Mutating a minibinder against a PRC-barrel protein

The target is a PRC-barrel domain-containing protein from Anaerolineae, or possibly one domain of it.

Target sequence: MNLGKDIIGTPIIAISTGRRIGRVKDAYLAPDCQSVAGVYLGTEGLFSRQAFLIPSDDVVVFGEDATLVRQDDVIQEVDAVEATESWLRRDELQGRPVDTPGGTKVGKIGDVIVDKDGRILGFSLSQVYVSGPVAANRAIAVHAVQDVGETDGVMTIDLKEAERQQLSLK

Starting binder: MEKEKAFEILIKALKSGNFDKYKKLFKLFIENSESREVRRALKIAFEAFEFLEGDSEEEAEFLKNFMKNFDENFGDEEEEEQ

Predicted structure:
């Protein structure tokens, strides 16, 4: 499993042609934050600056060395994909406070933790305010999350569940 | 070893049908390559092999095309490291 930052900057290579078709600039997350929804390729165009992505359904490997797709015709314009309106930006989660429902401050999100299939396994913490297994791992398993915090900018977790579900960064 | 020769040896091993030898060659070449780009390319080729699940014809075609495009695939990474 990798941090989201380890996928950033990877060449996107199509297996069918052996050619690089782009480079990962960032990631989109599904609204439930349980999977990567797509990879962001940045903008092109001198005057209009169009944004491009590849939906995760077309990605076969989310690797630290490369992002692999099967075919070379998978790039889409962000504006052409209506689903992107519901996706979360990885960079919007970075620094988000993590609390319990009772108001205990747990830490702040550093990054997402993903597997090669694009599943989100959890979140790393850039700051940790509690002791115990969460402090030792500096990570929260995805199934401990009760609310991602889109409305109020604060992720809410079940701390006992986070302590039970150990997540080891590689 | 030149990257072209490494990929040529890999293609020969793949066509022999000995997938255990093929996997061992990846590990050997990755461990002994001094070039960051070559090690990365070898790791990518191994990931492609695992996805293709032993389709030796598709993997061999990928290896040939991937090596043919090596400079284009990785050439601008040196510019980004400035």
């Amino acid at each position: 499993m990798n941090l989201g930052k380890d996928i950033i900057g990877t060449p996107i290579i199509a297996i069918s042609t052996g050619r690089r078709i782009g480079r990962v600039k960032d990631a989109y997350l599904a609204p439930d934050c349980q999977s990567v929804a797509g990879v962001y390729l940045g903008t092109e165009g001198l005057f209009s600056r169009q944004a491009f992505l590849i939906p995760s359904d077309d990605v076969v490997v989310f690797g630290e060395d490369a992002t692999l797709v099967r075919q070379d015709d998978v790039i889409q314009e962000v504006d052409a994909v209506e689903a992107t309106e519901s996706w979360l930006r990885r960079d919007e989660l970075q620094g988000r406070p993590v609390d319990t429902p009772g108001g205990t401050k747990v830490g702040k999100i550093g990054d997402v933790i993903v597997d090669k299939d694009g599943r989100i396994l959890g979140f790393s913490l850039s700051q940790v305010y509690v002791s115990g297994p969460v402090a030792a791992n500096r990570a929260i398993a995805v199934h401990a999350v009760q609310d991602v915090g889109e409305t109020d900018g604060v992720m809410t977790i079940d701390l006992k569940e986070a302590e039970r579900q150990q997540l080891s960064l590689k | 070893m030149e990257k072209e020769k490494a990929f040529e040896i890999l293609i020969k091993a793949l066509k022999s049908g000995n997938f255990d030898k093929y996997k061992k060659l990846f590990k050997l070449f990755i461990e002994n390559s001094e070039s960051r780009e070559v090690r990365r390319a070898l790791k990518i080729a191994f990931e492609a092999f695992e996805f293709l699940e032993g389709d030796s014809e598709e993997e061999a075609e990928f290896l040939k095309n991937f090596m043919k495009n090596f400079d284009e695939n990785f050439g601008d990474e040196e510019e980004e490291e400035q």

Every structure and binding effect here is a computed prediction, not a measurement.

1. Q: The binder's F51, in helix 3, rests against the target's I15, V60 and R70. Is F to Y at position 51 predicted to bind more tightly than the starting design? A: Yes, and this becomes the best design so far. Y51 touches the same residues, so the contacts do not explain the gain. A ring with a polar tip may suit a patch where hydrophobic side chains meet an arginine.

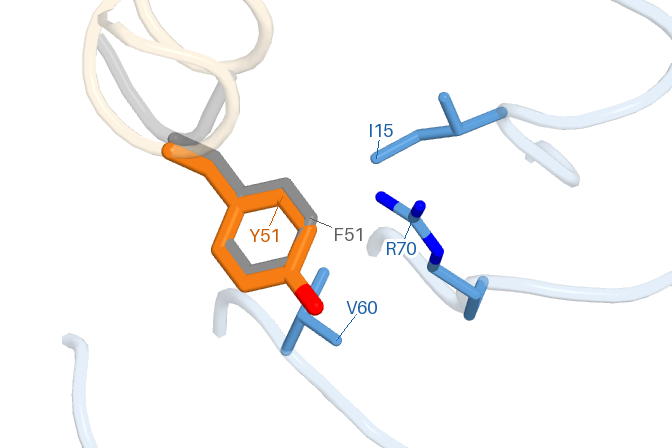
F to Y at position 51 beside the target's I15, V60 and R70, with the old side chain gray, the new one orange and target residues blue. Throughout, dashed lines are the polar contacts of just the one model drawn; the text follows the consensus of the predictions, so the two can differ.

2. Q: The binder's E57, in helix 4, has no lasting contact with the target. Is E to K at position 57 predicted to make a better binder? A: No, a worse one, and it is dropped. K57 makes no lasting contact either. Y51 gains a hydrogen bond to the target's R70, and I44 reaches the target's I13, but F62 and N73 lose it. The charge reversal may act indirectly, perhaps by shifting helix 4.

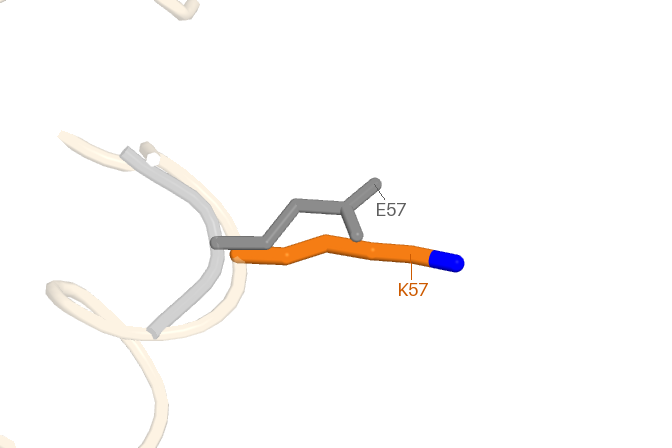
E to K at position 57, with no target residue near enough to draw.

3. Q: This step combines R to E at position 36, N to K at 65 and F to Y at 66. The binder's R36 has no regular target partner, while in helix 4 N65 touches the target's T17 and F66 lies on its I13 and G18. Does binding improve? A: No, it is predicted to worsen, and the set is dropped. E36 stays out of contact. K65 keeps T17 and hydrogen-bonds to the target's S16 backbone, but Y66 only grazes I13 and G18. F62 and N73 also lose I13, and E58 loses its salt bridge to the target's R70. Helix 4 may sit less well, though no single mutation can be blamed.

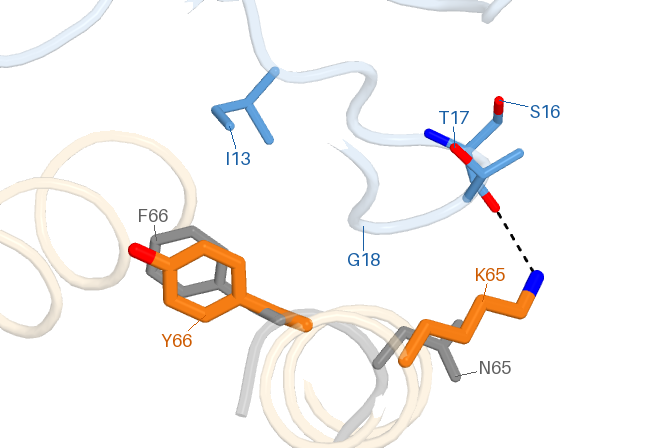
N to K at position 65 and F to Y at 66, with the target's I13, S16, T17 and G18.

4. Q: In the binder, R40 touches the target's D65 and hydrogen-bonds to its backbone, I44 leans on D65 and A66, and N65 meets T17. Would R to G at position 40, I to T at 44 and N to H at 65 tighten or loosen the grip? A: Loosen it greatly, by prediction, so none is kept. G40 hardly reaches D65, T44 trades D65 for the target's L68, and H65 only brushes T17 and G18. The binder's K43 also lets go of D65. Lost support around that target loop and glycine's tendency to destabilize helices are plausible causes, but the mutations are not separated.

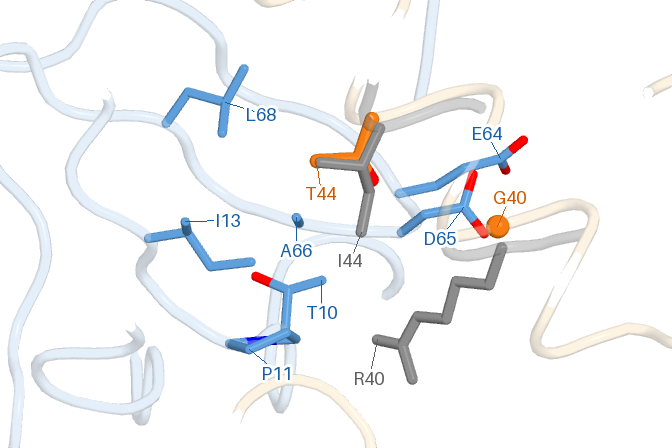
I to T at position 44 and R to G at 40, near target residues including P11, D65, A66 and L68.

5. Q: The binder's E37 and S56 have no lasting target contacts, and A48, in helix 3, just grazes the target's L68. With E to R at position 37, A to V at 48 and S to M at 56, is binding tighter than in the best design so far? A: Yes, it is predicted to be tighter, and all three join Y51. V48 nestles against the target's I15 and L68, while R37 and M56 remain off the interface. E47 now reaches the target's L68 and Y51 its V61, although L52 loses I15. Valine plausibly fills a hydrophobic gap, but the credit belongs to the set.

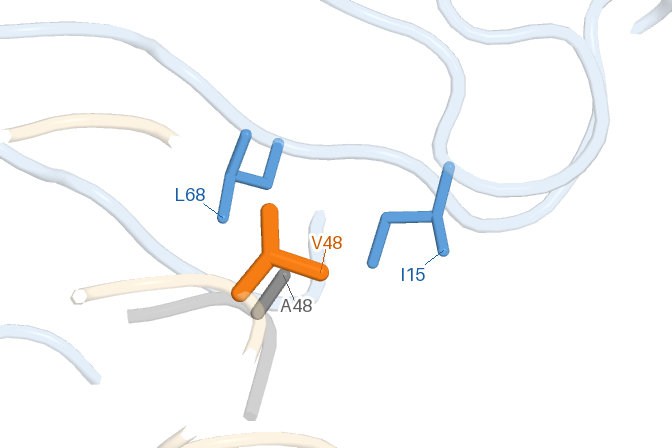
A to V at position 48, with the target's I15 and L68.

6. Q: The binder's I44, in helix 3, sits against the target's D65 and A66. Is I to Y at position 44 predicted to give the better binder? A: No, it is predicted worse and is dropped. Y44 keeps both contacts and adds the target's P11. However, the binder's E47 stops packing against the target's K116 and approaches the like-charged D65, and Y51 swaps its packing on R70 for a hydrogen bond. The large ring may nudge helix 3 out of place.

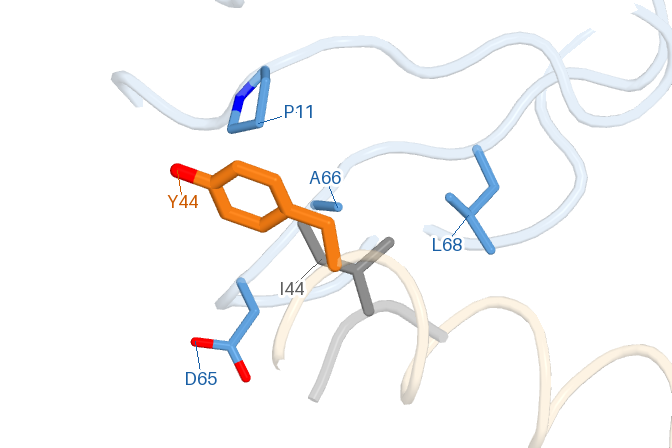
I to Y at position 44, with the target's P11, D65, A66 and L68.

7. Q: The binder's E31, in helix 2, has no regular contact with the target. Does E to K at position 31 help binding? A: No, predicted binding stays about the same, and E31 stays. K31 is also out of contact, which probably explains why the charge matters little here.

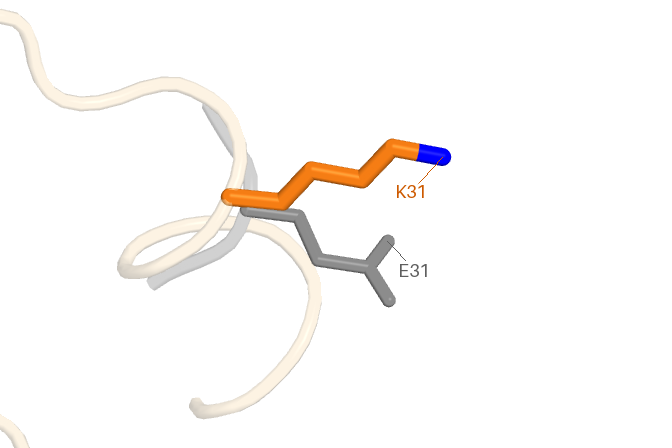
E to K at position 31, with no target residue within drawing range.

8. Q: The binder's V48 fits against the target's I15 and L68. Would V to M at position 48 tighten or loosen the hold? A: Loosen it, the prediction says, so valine stays. M48 touches the same pair and Y51 gains a hydrogen bond to the target's R70, but the neighboring E47 loses L68. The space seems to suit a compact side chain better than a long, flexible one.

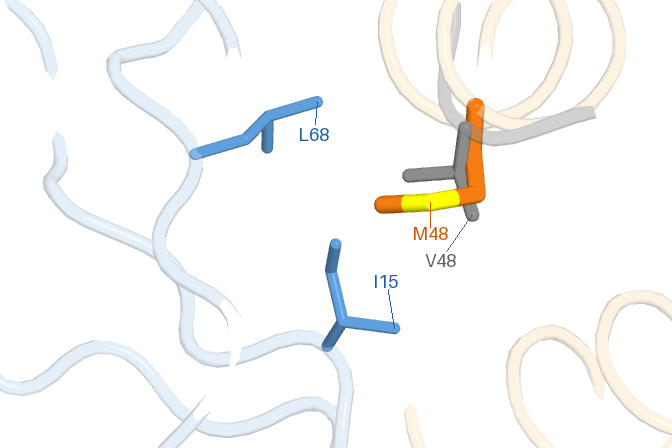
V to M at position 48, with the target's I15 and L68.

9. Q: The binder's E72, in helix 4, forms a salt bridge with the target's R19. Does E to R at position 72 bind more tightly than the best design so far? A: No, predicted binding is essentially unchanged, and the mutation is not kept. R72 puts a positive charge near R19 at no evident cost. The bridge probably contributes little, as is common where water can reach both partners.

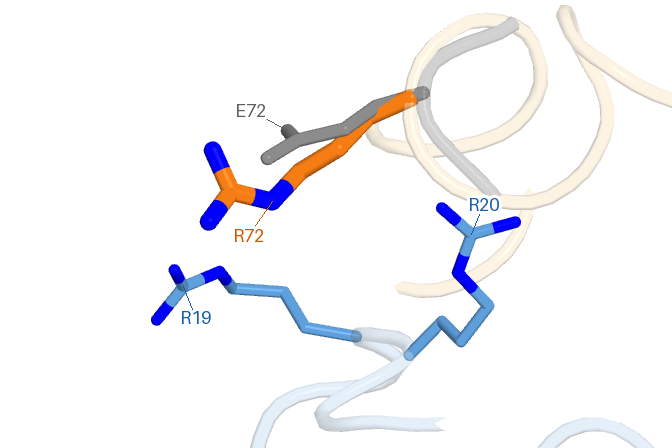
E to R at position 72, with the target's R19 and R20.

10. Q: The binder's F66 covers the target's I13 and G18. Is F to L at position 66 predicted to be the better binder? A: No, it is predicted comparable, and F66 remains. L66 makes only glancing contact with those residues, while the binder's F74 now packs against I13. That neighbor may compensate for the smaller side chain.

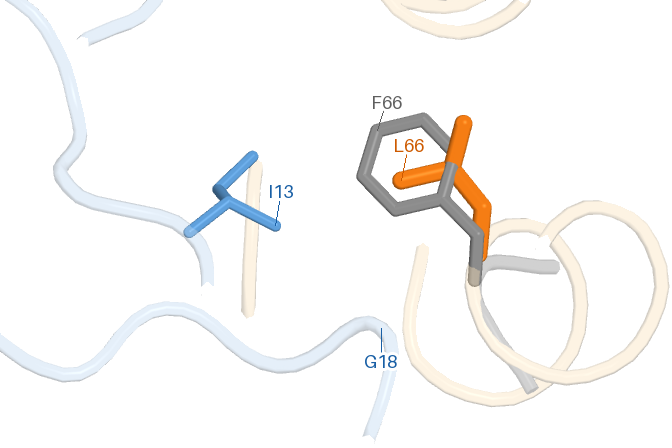
F to L at position 66, with the target's I13 and G18.

11. Q: The binder's F62, in helix 4, lies across the target's I13, I15 and G18. Does F to M at position 62 improve binding? A: No, it is predicted to bind far worse and is dropped. M62 keeps I15 and G18 but loses I13. Glycine has no side chain, so G18 likely leaves a flat spot beside the isoleucines that a broad, rigid ring covers better than methionine can.

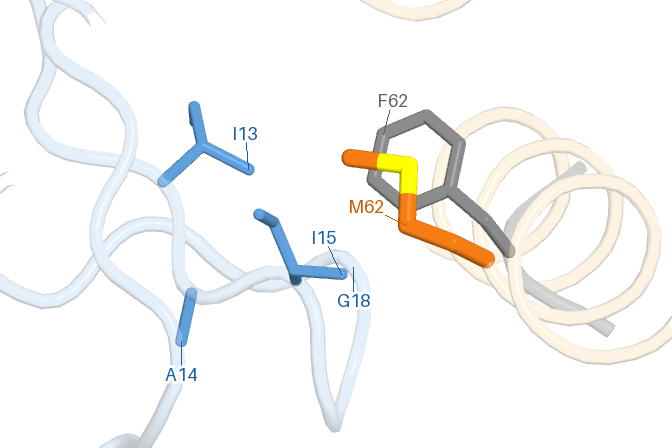
F to M at position 62, with the target's I13, A14, I15 and G18.

12. Q: The binder's F74, late in helix 4, only skims the target's P11. Would F to A at position 74 tighten or loosen the grip? A: It is predicted to loosen it, so F74 stays. A74 has no lasting target contact. Over in helix 3, E47 loses the target's L68 and its salt bridge to K116, and moves near D65. The ring may matter mainly for holding the binder's helices in position.

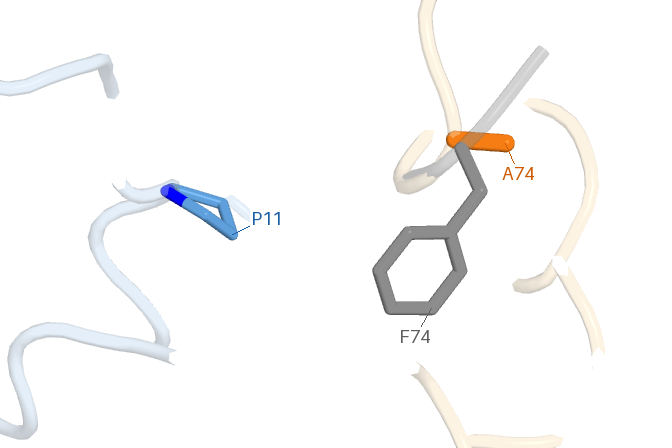
F to A at position 74, with the target's P11.

13. Q: The binder's R40 hydrogen-bonds to the target's D65 backbone and lies near the like-charged R23. Y51 touches the target's I15, V60, V61 and R70, and F66 its I13 and G18. Do R to M at position 40, Y to K at 51 and F to M at 66 give tighter binding? A: No, the prediction is essentially unchanged, and the set is not adopted. M40 gives up both the hydrogen bond and the charge repulsion, and rests on the target's P11. K51 keeps V60 and V61 and forms a salt bridge with the target's D117. M66 keeps I13, which F74 also reaches. Gains and losses may cancel.

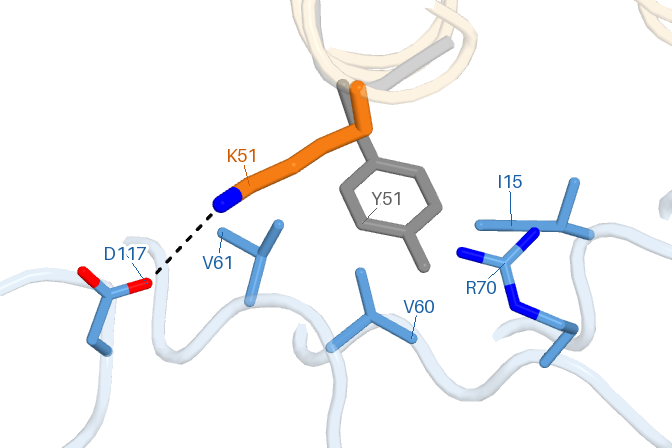
Y to K at position 51, with the target's I15, V60, V61, R70 and D117.

14. Q: The binder's E47 touches the target's V61 and L68 and forms a salt bridge with K116. E58 pairs with the target's R70, and F74 skims its P11. Are E to K at position 47, E to I at 58 and F to Y at 74 predicted to make a better binder? A: No, a worse one, and all are dropped. K47 keeps V61 and L68 but loses K116, I58 merely brushes the target's I15, and Y74 still skims P11. Replacing acids beside basic target residues may be the cost, though the added hydroxyl at 74 could also contribute.

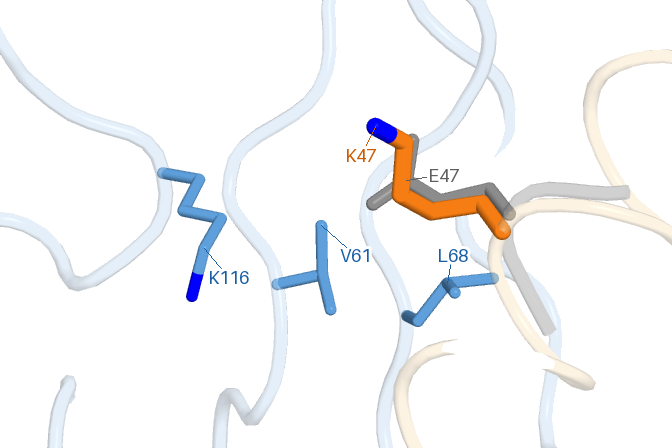
E to K at position 47, with the target's V61, L68 and K116.

15. Q: The binder's E47 meets the target's V61, L68 and K116, N65 touches T17, and E72 pairs with R19. Do E to A at position 47, N to D at 65 and E to D at 72 improve binding? A: No, predicted binding is about the same, and none is carried forward. D65 in the binder still touches T17, and D72 keeps the salt bridge. A47 retains only a faint contact with L68, suggesting that the bridge to K116 is dispensable, at least in this combination.

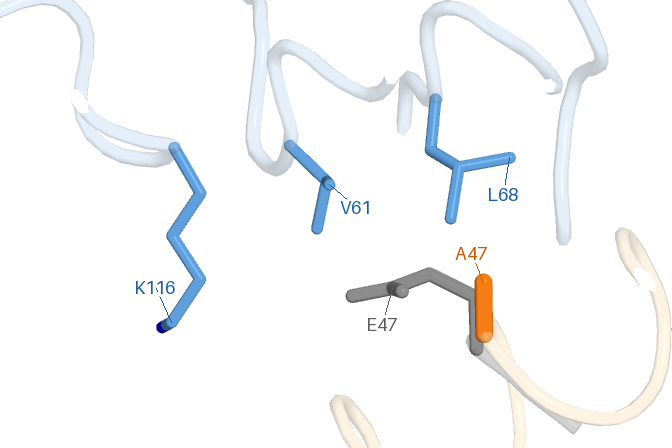
E to A at position 47, with the target's V61, L68 and K116.

16. Q: The binder's F62 lies on the target's I13, I15 and G18, F66 on I13 and G18, and F74 at the edge of P11. Would F to M at position 62, F to H at 66 and F to L at 74 tighten or loosen the grip? A: Loosen it sharply, by prediction, and the set is dropped. The variant cannot be placed reliably on the target, so its contacts are unknown. M62 alone is very costly in step 11, and replacing the other phenylalanines may further weaken the hydrophobic face of helix 4.

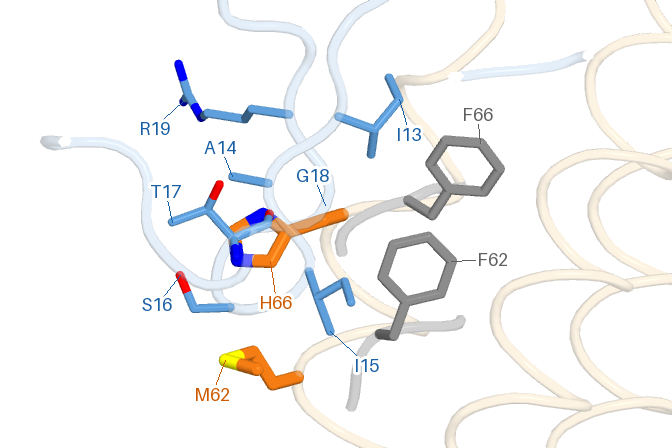
F to H at position 66 and F to M at 62, laid onto the earlier design's pose beside target residues I13 through R19.

The best design overall comes from step 5. It carries F to Y at position 51, E to R at 37, A to V at 48 and S to M at 56. It is predicted to bind far better than the start, and its interface is modelled with confidence.

Final binder: MEKEKAFEILIKALKSGNFDKYKKLFKLFIENSESRRVRRALKIAFEVFEYLEGDMEEEAEFLKNFMKNFDENFGDEEEEEQ

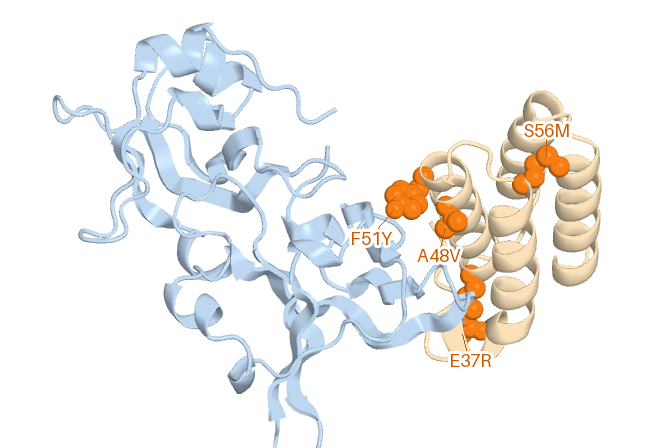
The whole final complex, with the target pale blue, the binder pale orange and side chains that differ from the start as orange spheres.

For this target, the predictions favor close hydrophobic packing by binder helices 3 and 4. The clearest preference is phenylalanine at 62, over the target's I13, I15 and G18. They also favor compact valine at 48 against I15 and L68, isoleucine at 44 beside D65 and A66, and tyrosine over phenylalanine at 51 near V60 and R70. Position 66 tolerates leucine, while 74 does better with phenylalanine than alanine despite its slight target contact.

Around this core, the binder's acids at 47, 58, 72, 76 and 77 pair with basic target residues, and N73 hydrogen-bonds to the target's G18 and R20 backbone. The bridges at 72 and possibly 47 appear dispensable, while 73, 76 and 77 are untested. The predictions argue against methionine at 62 or 48, tyrosine at 44 and lysine at 57. They also disfavor the combinations that put glycine at 40 with threonine at 44, or remove the acids at 47 and 58 together.